Q: A tryptophan sits on a strand at the site on this target, a membrane protein from Nonomuraea, or possibly one domain of it. The binder is a helical minibinder of 66 residues.

The target sequence is MAARAARTMMTSACAAIALGFSAAPANADEPTLPAAPKKVYSIEKIGKLMTNVHDGTRLLASCQADKGGTCTISRTFSVTRTIGVALGVSRSFVSGELNMSSARTVEVRAACTSRAFTSNNQIYKAYPSGTRQWYKVVEKYYVGGKLKRTTKSVPLQAFNPQGVSCLMRTK

The starting binder is DIIRRVLLNLAQMMDDDGPDSEIAERVIDDVVDSIMQQTGGGNSPDRRRRLRRLIKRAIRREARRR

Backbone model:
């Protein structure tokens, strides 16, 4: 190894002295990089697709009545489709991997009438309902076709609105 | 920042979305793993158990505020 490298360097040194002027810009001086590095991205799902869930972070509307009464929420809402991203991937990459629409919003209609209120300390609330998938973005780093590093994001979620869930809550 | 957002979403899932606590437990484990890697404190089972307990307590506290 060292003898081969030294012999090559010594004969190249004579040619390299002749080369130091004429060949220096061209080609030879970056042989230390074996191959261009490559990053490959994928989605790792955490569990199954969750159905019939709601997004409690997005109160759409609320209504109240006195004890014994009812109230109704009847409206159309424009709700954002949530798609988490990490490690520099795009929203469209994730939506493609999850077989999800990349459209920013979904119109959903609420048509909910509450049951009779059992106290004056209750409120009827509407939230987006739909599906949720938990996942991580996975980055695999290759040099010369060899896997050198795998990096995973924190858990992310995608929430796809399909309707509205109305729930009785305590104030 | 991102971890806080995950914890808030988990609090909602554990109280209101209902049916699949197995997924919530897997997400919690991934959050714990991420924190342990970022802080570099080694792979102590006791440290992992304490952190997991703290995270679950924080999730329950956040869920009660809703």
């Amino acid at each position: 190894m060292a003898a081969r490298a030294a012999r090559t360097m010594m004969t190249s040194a004579c040619a390299a002295i002749a080369l130091g002027f004429s060949a220096a810009p061209a080609n030879a001086d970056e042989p230390t990089l074996p191959a261009a590095p490559k990053k490959v991205y994928s989605i790792e799902k955490i569990g199954k697709l969750m159905t019939n869930v709601h997004d409690g972070t997005r109160l759409l509307a609320s209504c109240q009545a006195d004890k014994g009464g009812t109230c109704t929420i009847s409206r159309t809402f424009s709700v954002t489709r949530t798609i988490g991203v990490a490690l520099g991937v795009s929203r469209s990459f994730v939506s493609g991997e999850l077989n999800m629409s990349s459209a920013r919003t979904v119109e959903v209609r609420a048509a909910c009438t509450s049951r009779a209120f059992t106290s004056n300390n209750q409120i009827y609330k509407a939230y987006p309902s739909g599906t949720r998938q938990w996942y991580k973005v996975v980055e695999k780093y290759y040099v010369g076709g060899k896997l050198k590093r795998t990096t995973k994001s924190v858990p992310l979620q995608a929430f796809n609105p399909q309707g509205v869930s109305c729930l009785m809550r305590t104030k | 920042d991102i971890i806080r957002r995950v914890l808030l979403n988990l609090a909602q899932m554990m109280d209101d979305d209902g049916p699949d606590s197995e997924i919530a437990e897997r997400v919690i484990d991934d959050v714990v793993d991420s924190i342990m890697q970022q802080t570099g404190g080694g792979n102590s089972p006791d440290r992992r158990r304490r952190l997991r307990r703290l995270i679950k307590r924080a999730i329950r506290r956040e869920a009660r505020r809703r």

How do the two meet?

A: The binder's first helix lays Val6, Asn9, Leu10 and Met13 against that tryptophan, the target's Trp134. Its second helix reaches the same ring, along with the target's Ile46, Met50, Lys136 and Pro155. Every structure and outcome here is a computer prediction, untested in the laboratory.

Q: Each variant is compared with the current lead, initially this starting design. What does swapping the binder's Ile2 to Leu do?

A: It is predicted to be tolerated, with no real change, so Ile2 stays. Either side chain rests against the target's Val154 from the start of the first helix, as suits two similar hydrocarbons. Elsewhere, the binder's hydrogen bond to the target's Gln157 passes from Asn9 to Gln12.

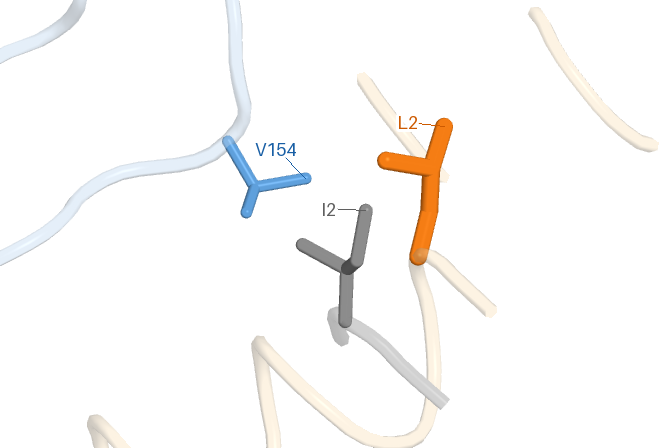
Ile2 to Leu beside the target's Val154, with the old binder laid onto the new pose; in close-ups the old side chain is gray, the new one orange and target residues blue. These views use one predicted model apiece and draw its polar contacts as dashes; the discussion ignores those that don't recur across predictions.

Q: What about Ile23 to Phe, in the binder's second helix?

A: That is expected to hurt. Ile23 nestles against the target's Gly47, Met50 and Trp134, whereas the Phe variant cannot be placed reliably. A rigid ring may be too bulky for this spot, though the uncertain structure cannot confirm it.

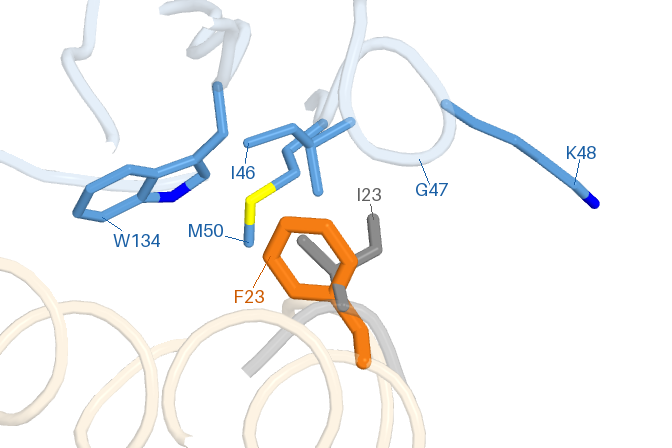
Ile23 to Phe, with the target's Ile46, Gly47, Lys48, Met50 and Trp134.

Q: And Asp30 to Tyr, further along that helix?

A: The modelled interface deteriorates sharply. Asp30 lies against the target's Lys136 and Pro155 and forms a salt bridge with the lysine. With Tyr there is no dependable binding arrangement. The swap both removes a charge and adds bulk, and this variant alone cannot separate the two.

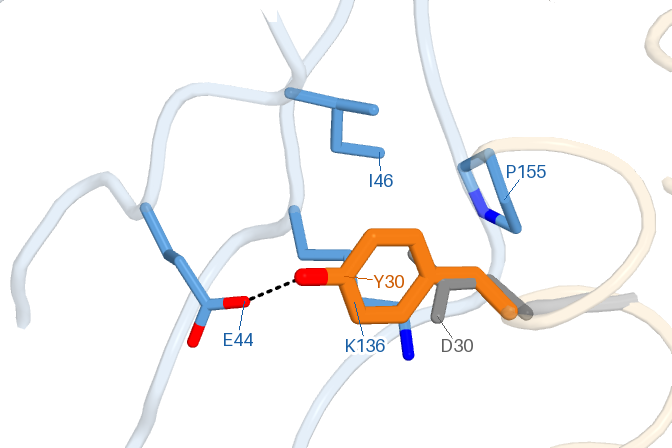
Asp30 to Tyr, with the target's Glu44, Ile46, Lys136 and Pro155.

Q: How does the binder's Arg26 to Val fare?

A: It underperforms in silico. Arg26, also in the second helix, leans on the target's Ile46, and with Val the binder's position becomes uncertain. Valine might seem a natural partner for isoleucine, but it gives up a polar tip that can face water, which may matter here.

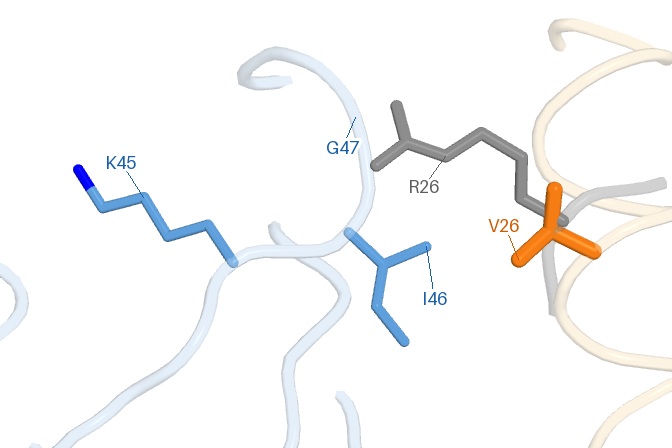
Arg26 to Val, near the target's Lys45, Ile46 and Gly47.

Q: What happens with Val31 to Leu in the same helix?

A: It is a predicted gain, and this variant becomes the current lead. Val31 meets only the target's Pro155, while the longer Leu also reaches Val154, plausibly covering more of that nonpolar loop. The binder's Ser34 comes against Val154 too, although its Ile23 loses touch with Trp134.

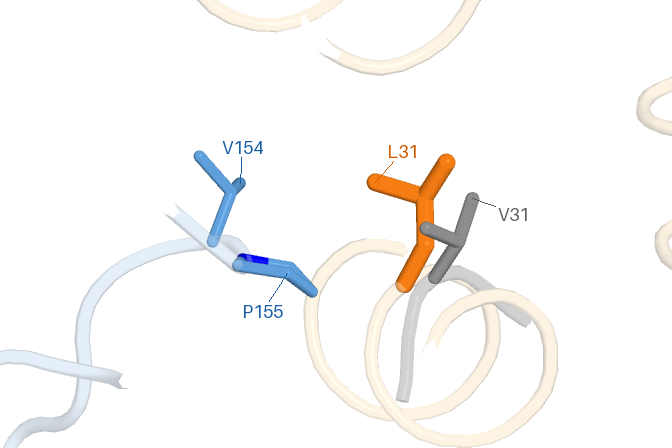
Val31 to Leu, beside the target's Val154 and Pro155.

Q: With Leu31 in place, what does Val27 to Met do?

A: It is predicted to be severely damaging. Val27 sits one turn earlier, against the target's Trp134 and Pro155, and the Met variant yields no trustworthy placement. The likely reading is that this space suits a compact side chain and cannot take a longer one.

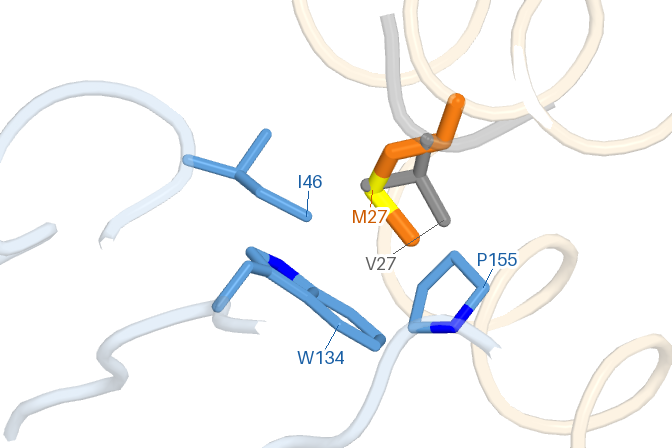
Val27 to Met, with the target's Ile46, Trp134 and Pro155.

Q: What about Arg66 to Gln, at the binder's C-terminus?

A: That is expected to help, and Gln66 joins the current lead. Arg66 only grazes the target's Gly56, and Gln makes no lasting contact in this variant, so direct contacts do not explain the result. Shedding a positive charge near a site rich in lysine and arginine may contribute.

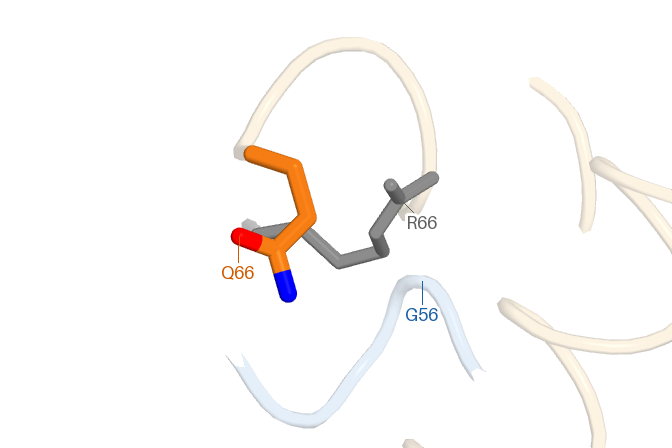
Arg66 to Gln, near the target's Gly56.

Q: And Ile2 to Pro in the first helix?

A: The predicted effect is neutral, and the swap is not kept. In the current lead Ile2 has no consistent contact, and Pro merely brushes the target's Val154. Proline disrupts the middle of a helix but is often accepted at its start, which may be why it passes.

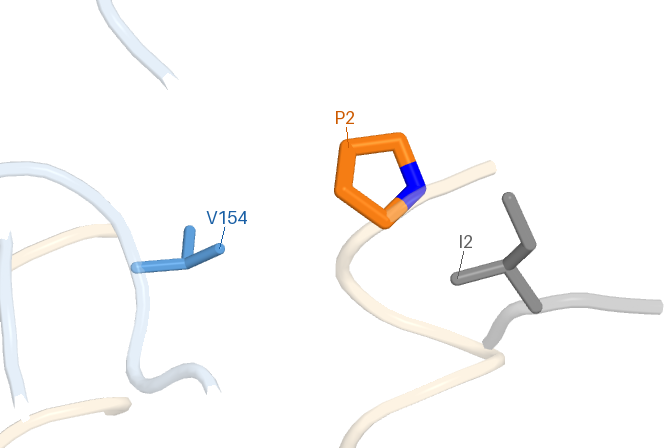
Ile2 to Pro near the target's Val154, with the old binder laid onto the new pose.

Q: What comes of the binder's Arg26 to Phe?

A: A large predicted loss. Both side chains only skim the target's Ile46 and Gly47, so the contacts offer little explanation. As with Val, a nonpolar group replaces a polar one, perhaps where it remains exposed to water.

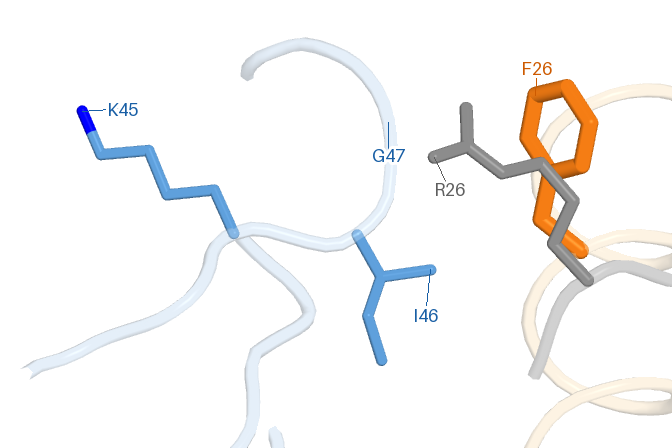
Arg26 to Phe, near the target's Lys45, Ile46 and Gly47.

Q: How about Gln12 to Ser, in the binder's first helix?

A: The modelled interface improves, so Ser12 is carried forward. Gln12 lies against the target's His54 and hydrogen bonds to it and to the backbone at His54 and Gly56. Ser keeps the backbone bonds and trades the other for one to the target's Arg132. The binder's Met13 now meets Arg132, and its Asp15 bonds to His54. A small hydroxyl side chain may let the helix settle closer to this loop.

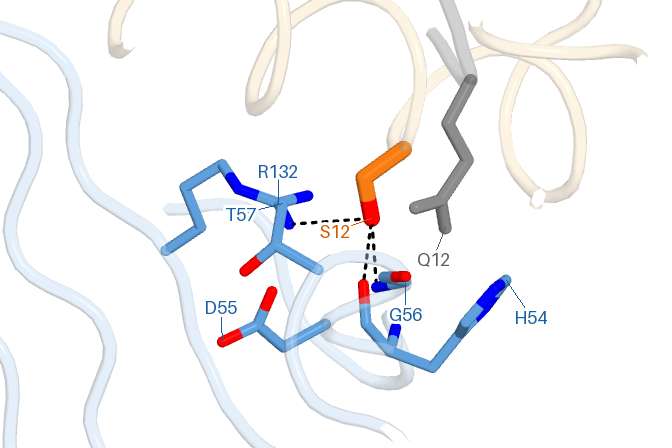
Gln12 to Ser, with the target's His54, Asp55, Gly56, Thr57 and Arg132.

Q: What does Ala63 to Val do in the binder's third helix?

A: It is expected to hurt. Neither residue keeps contact with the target, so the interface gives no clear reason. Valine favors helices less than alanine does, and the cost may lie in the binder's own fold.

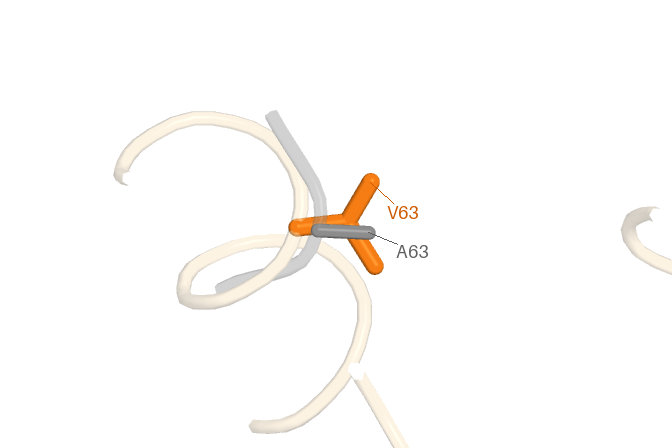
Ala63 to Val, with no target residue close enough to be drawn.

Q: And Met13 to Phe, in the first helix?

A: This variant underperforms the current lead in silico. Met13 touches the target's Met50, Arg132 and Trp134, but Phe retains only Met50. The binder's Asp15 also loses His54, and its Asp30 ends up near the target's like-charged Glu44. Flexible methionine seems to fit among these neighbours in a way a stiff ring cannot.

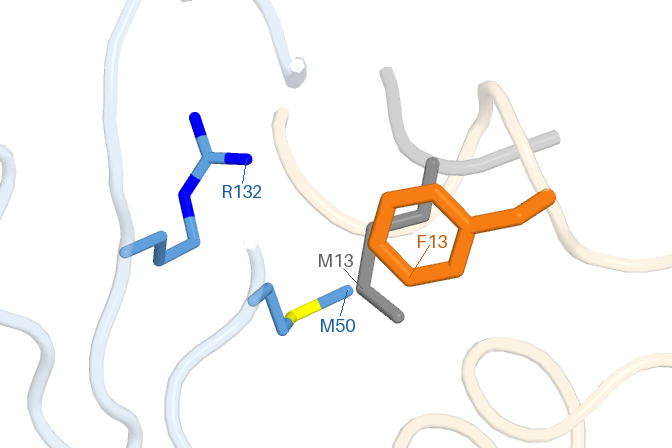
Met13 to Phe with the target's Met50 and Arg132, the old binder laid onto the new pose.

Q: What is the result of the binder's Asp30 to Ala?

A: It is predicted to be tolerated, without advantage, so Asp30 remains. Ala still touches the target's Lys136 and Pro155 but cannot form the salt bridge. That suggests the charge is dispensable and that Tyr's trouble was its size, though a new hydrogen bond from the binder's Ser34 to the backbone of the target's Ser153 could be compensating.

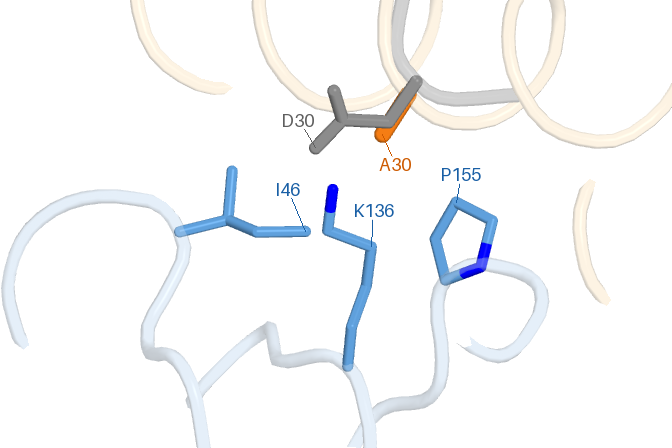
Asp30 to Ala, with the target's Ile46, Lys136 and Pro155.

Q: What about the binder's Arg26 to His?

A: The modelled interface holds about level, and Arg26 is retained. His makes only glancing contact with the target's Ile46, where Arg rests against it. Since His is accepted while Val and Phe are not, polarity appears to count for more than close contact here.

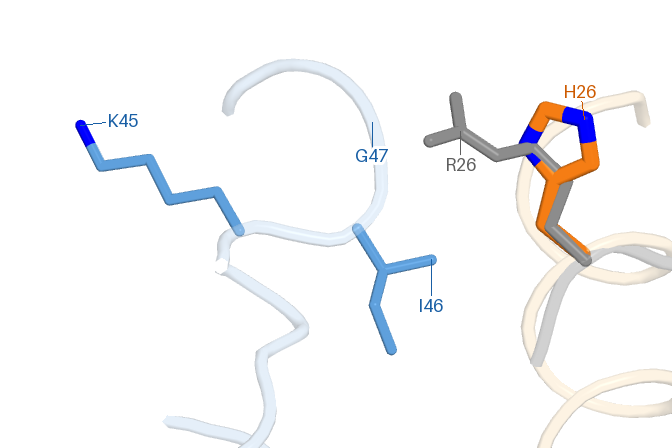
Arg26 to His, near the target's Lys45, Ile46 and Gly47.

Q: How does Met14 to Gln fare, in the binder's first helix?

A: It is predicted to be advantageous, and enters the current lead. Neither side chain holds a contact with the target, so any explanation is indirect. The binder's Asp20 gains contact with the target's Met50, while Asp15 loses its hydrogen bond to His54. A polar residue may simply suit this end of the helix better.

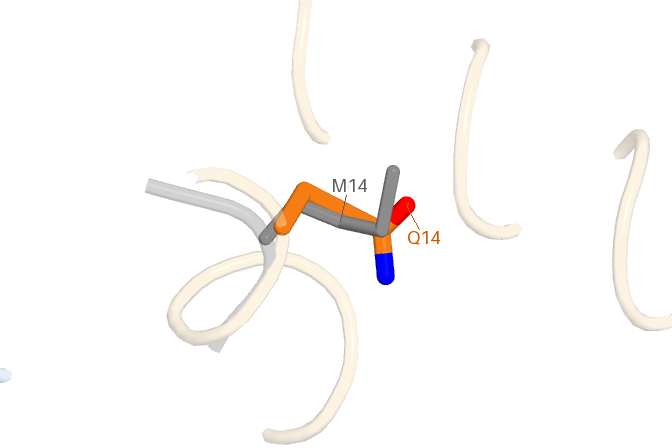
Met14 to Gln, with no target residue close enough to be drawn.

Q: And Asp16 to Glu, in the binder loop that follows?

A: Neither a gain nor a loss is predicted, so Asp16 stays. Asp lightly brushes the target's Met50 and Val53, and Glu only Val53. The charge is unchanged, and the extra length seems to matter little at this fringe.

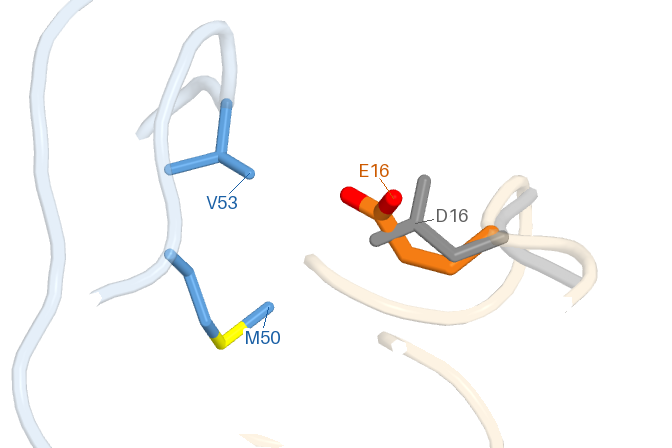
Asp16 to Glu, near the target's Met50 and Val53.

Q: What does Leu10 to Gln do in the first helix?

A: It is expected to hurt badly. Both residues lie against the target's Trp134, so the contact survives but its chemistry changes. Leucine offers the ring a hydrocarbon surface, whereas glutamine probably buries an amide that lacks good hydrogen bond partners.

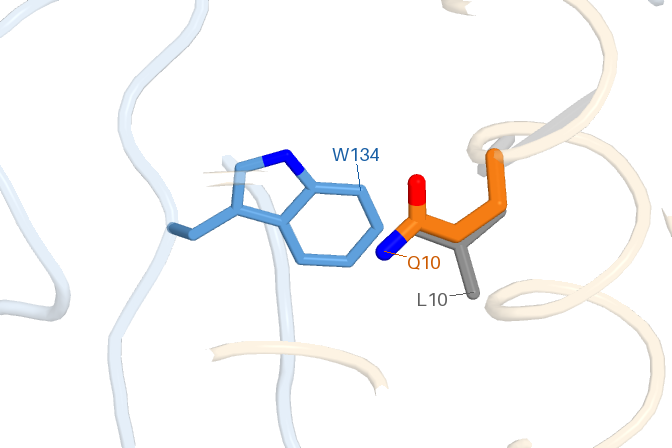
Leu10 to Gln, beside the target's Trp134.

Q: What about the binder's Gln66 to Ser?

A: That is a predicted loss. In the current lead, Gln66 now rests against the target's Gly56, and its backbone hydrogen bonds to the target's Lys125, Tyr127 and Arg169. Ser only just reaches those residues, and the binder's Ser12 loses its bond to the Gly56 backbone. The Gln side chain may help hold the chain end in position.

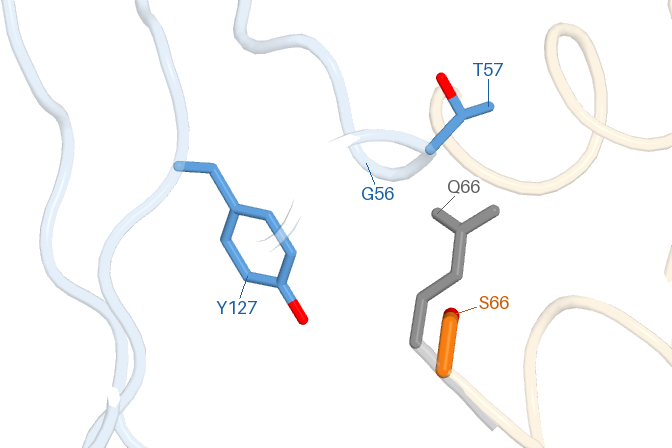
Gln66 to Ser, with the target's Gly56, Thr57 and Tyr127.

Q: Which design comes out best overall?

A: The one carrying Val31 to Leu, Arg66 to Gln, Gln12 to Ser and Met14 to Gln. It far outperforms the start in silico, and its interface is modelled with confidence.

Its sequence is DIIRRVLLNLASMQDDDGPDSEIAERVIDDLVDSIMQQTGGGNSPDRRRRLRRLIKRAIRREARRQ

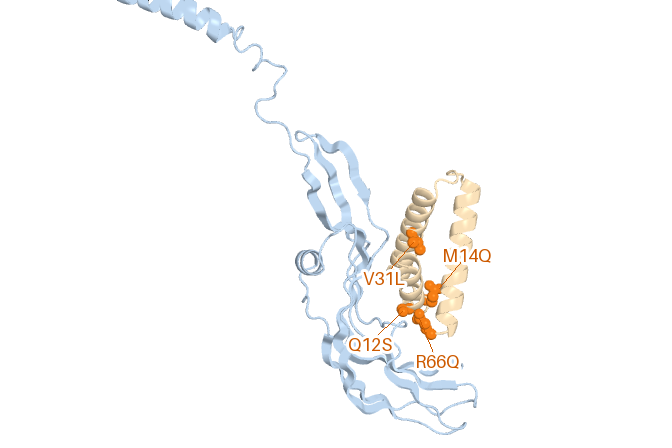
The whole final complex, with the target pale blue, the binder pale orange and the side chains that differ from the start as orange spheres.

Q: So what does this target want from a binder?

A: The predictions favor a closely fitted, nonaromatic, hydrophobic surface over the target's Trp134, Met50 and Pro155. On the binder, that means nonpolar Leu10, flexible Met13, compact Ile23 and Val27, and the longer Leu31, with Val6 and Asn9 also flanking the tryptophan.

Around that core they favor polar residues: a small Ser12 bonding to the backbone of the target's Gly56, Gln at binder position 14, Arg or His at 26, and Gln at 66, near the target's Lys125, Tyr127 and Arg169. The binder's Asp15 also pairs with Arg169 in the final model. Position 30 appears to need a small side chain more than a salt bridge, while positions 2 and 16 accept the alternatives tried.

The predictions argue against aromatic bulk at binder positions 13, 23 and 30, extra length at 27, a polar group at 10, nonpolar residues at 26, Val at 63, and Arg or Ser at 66.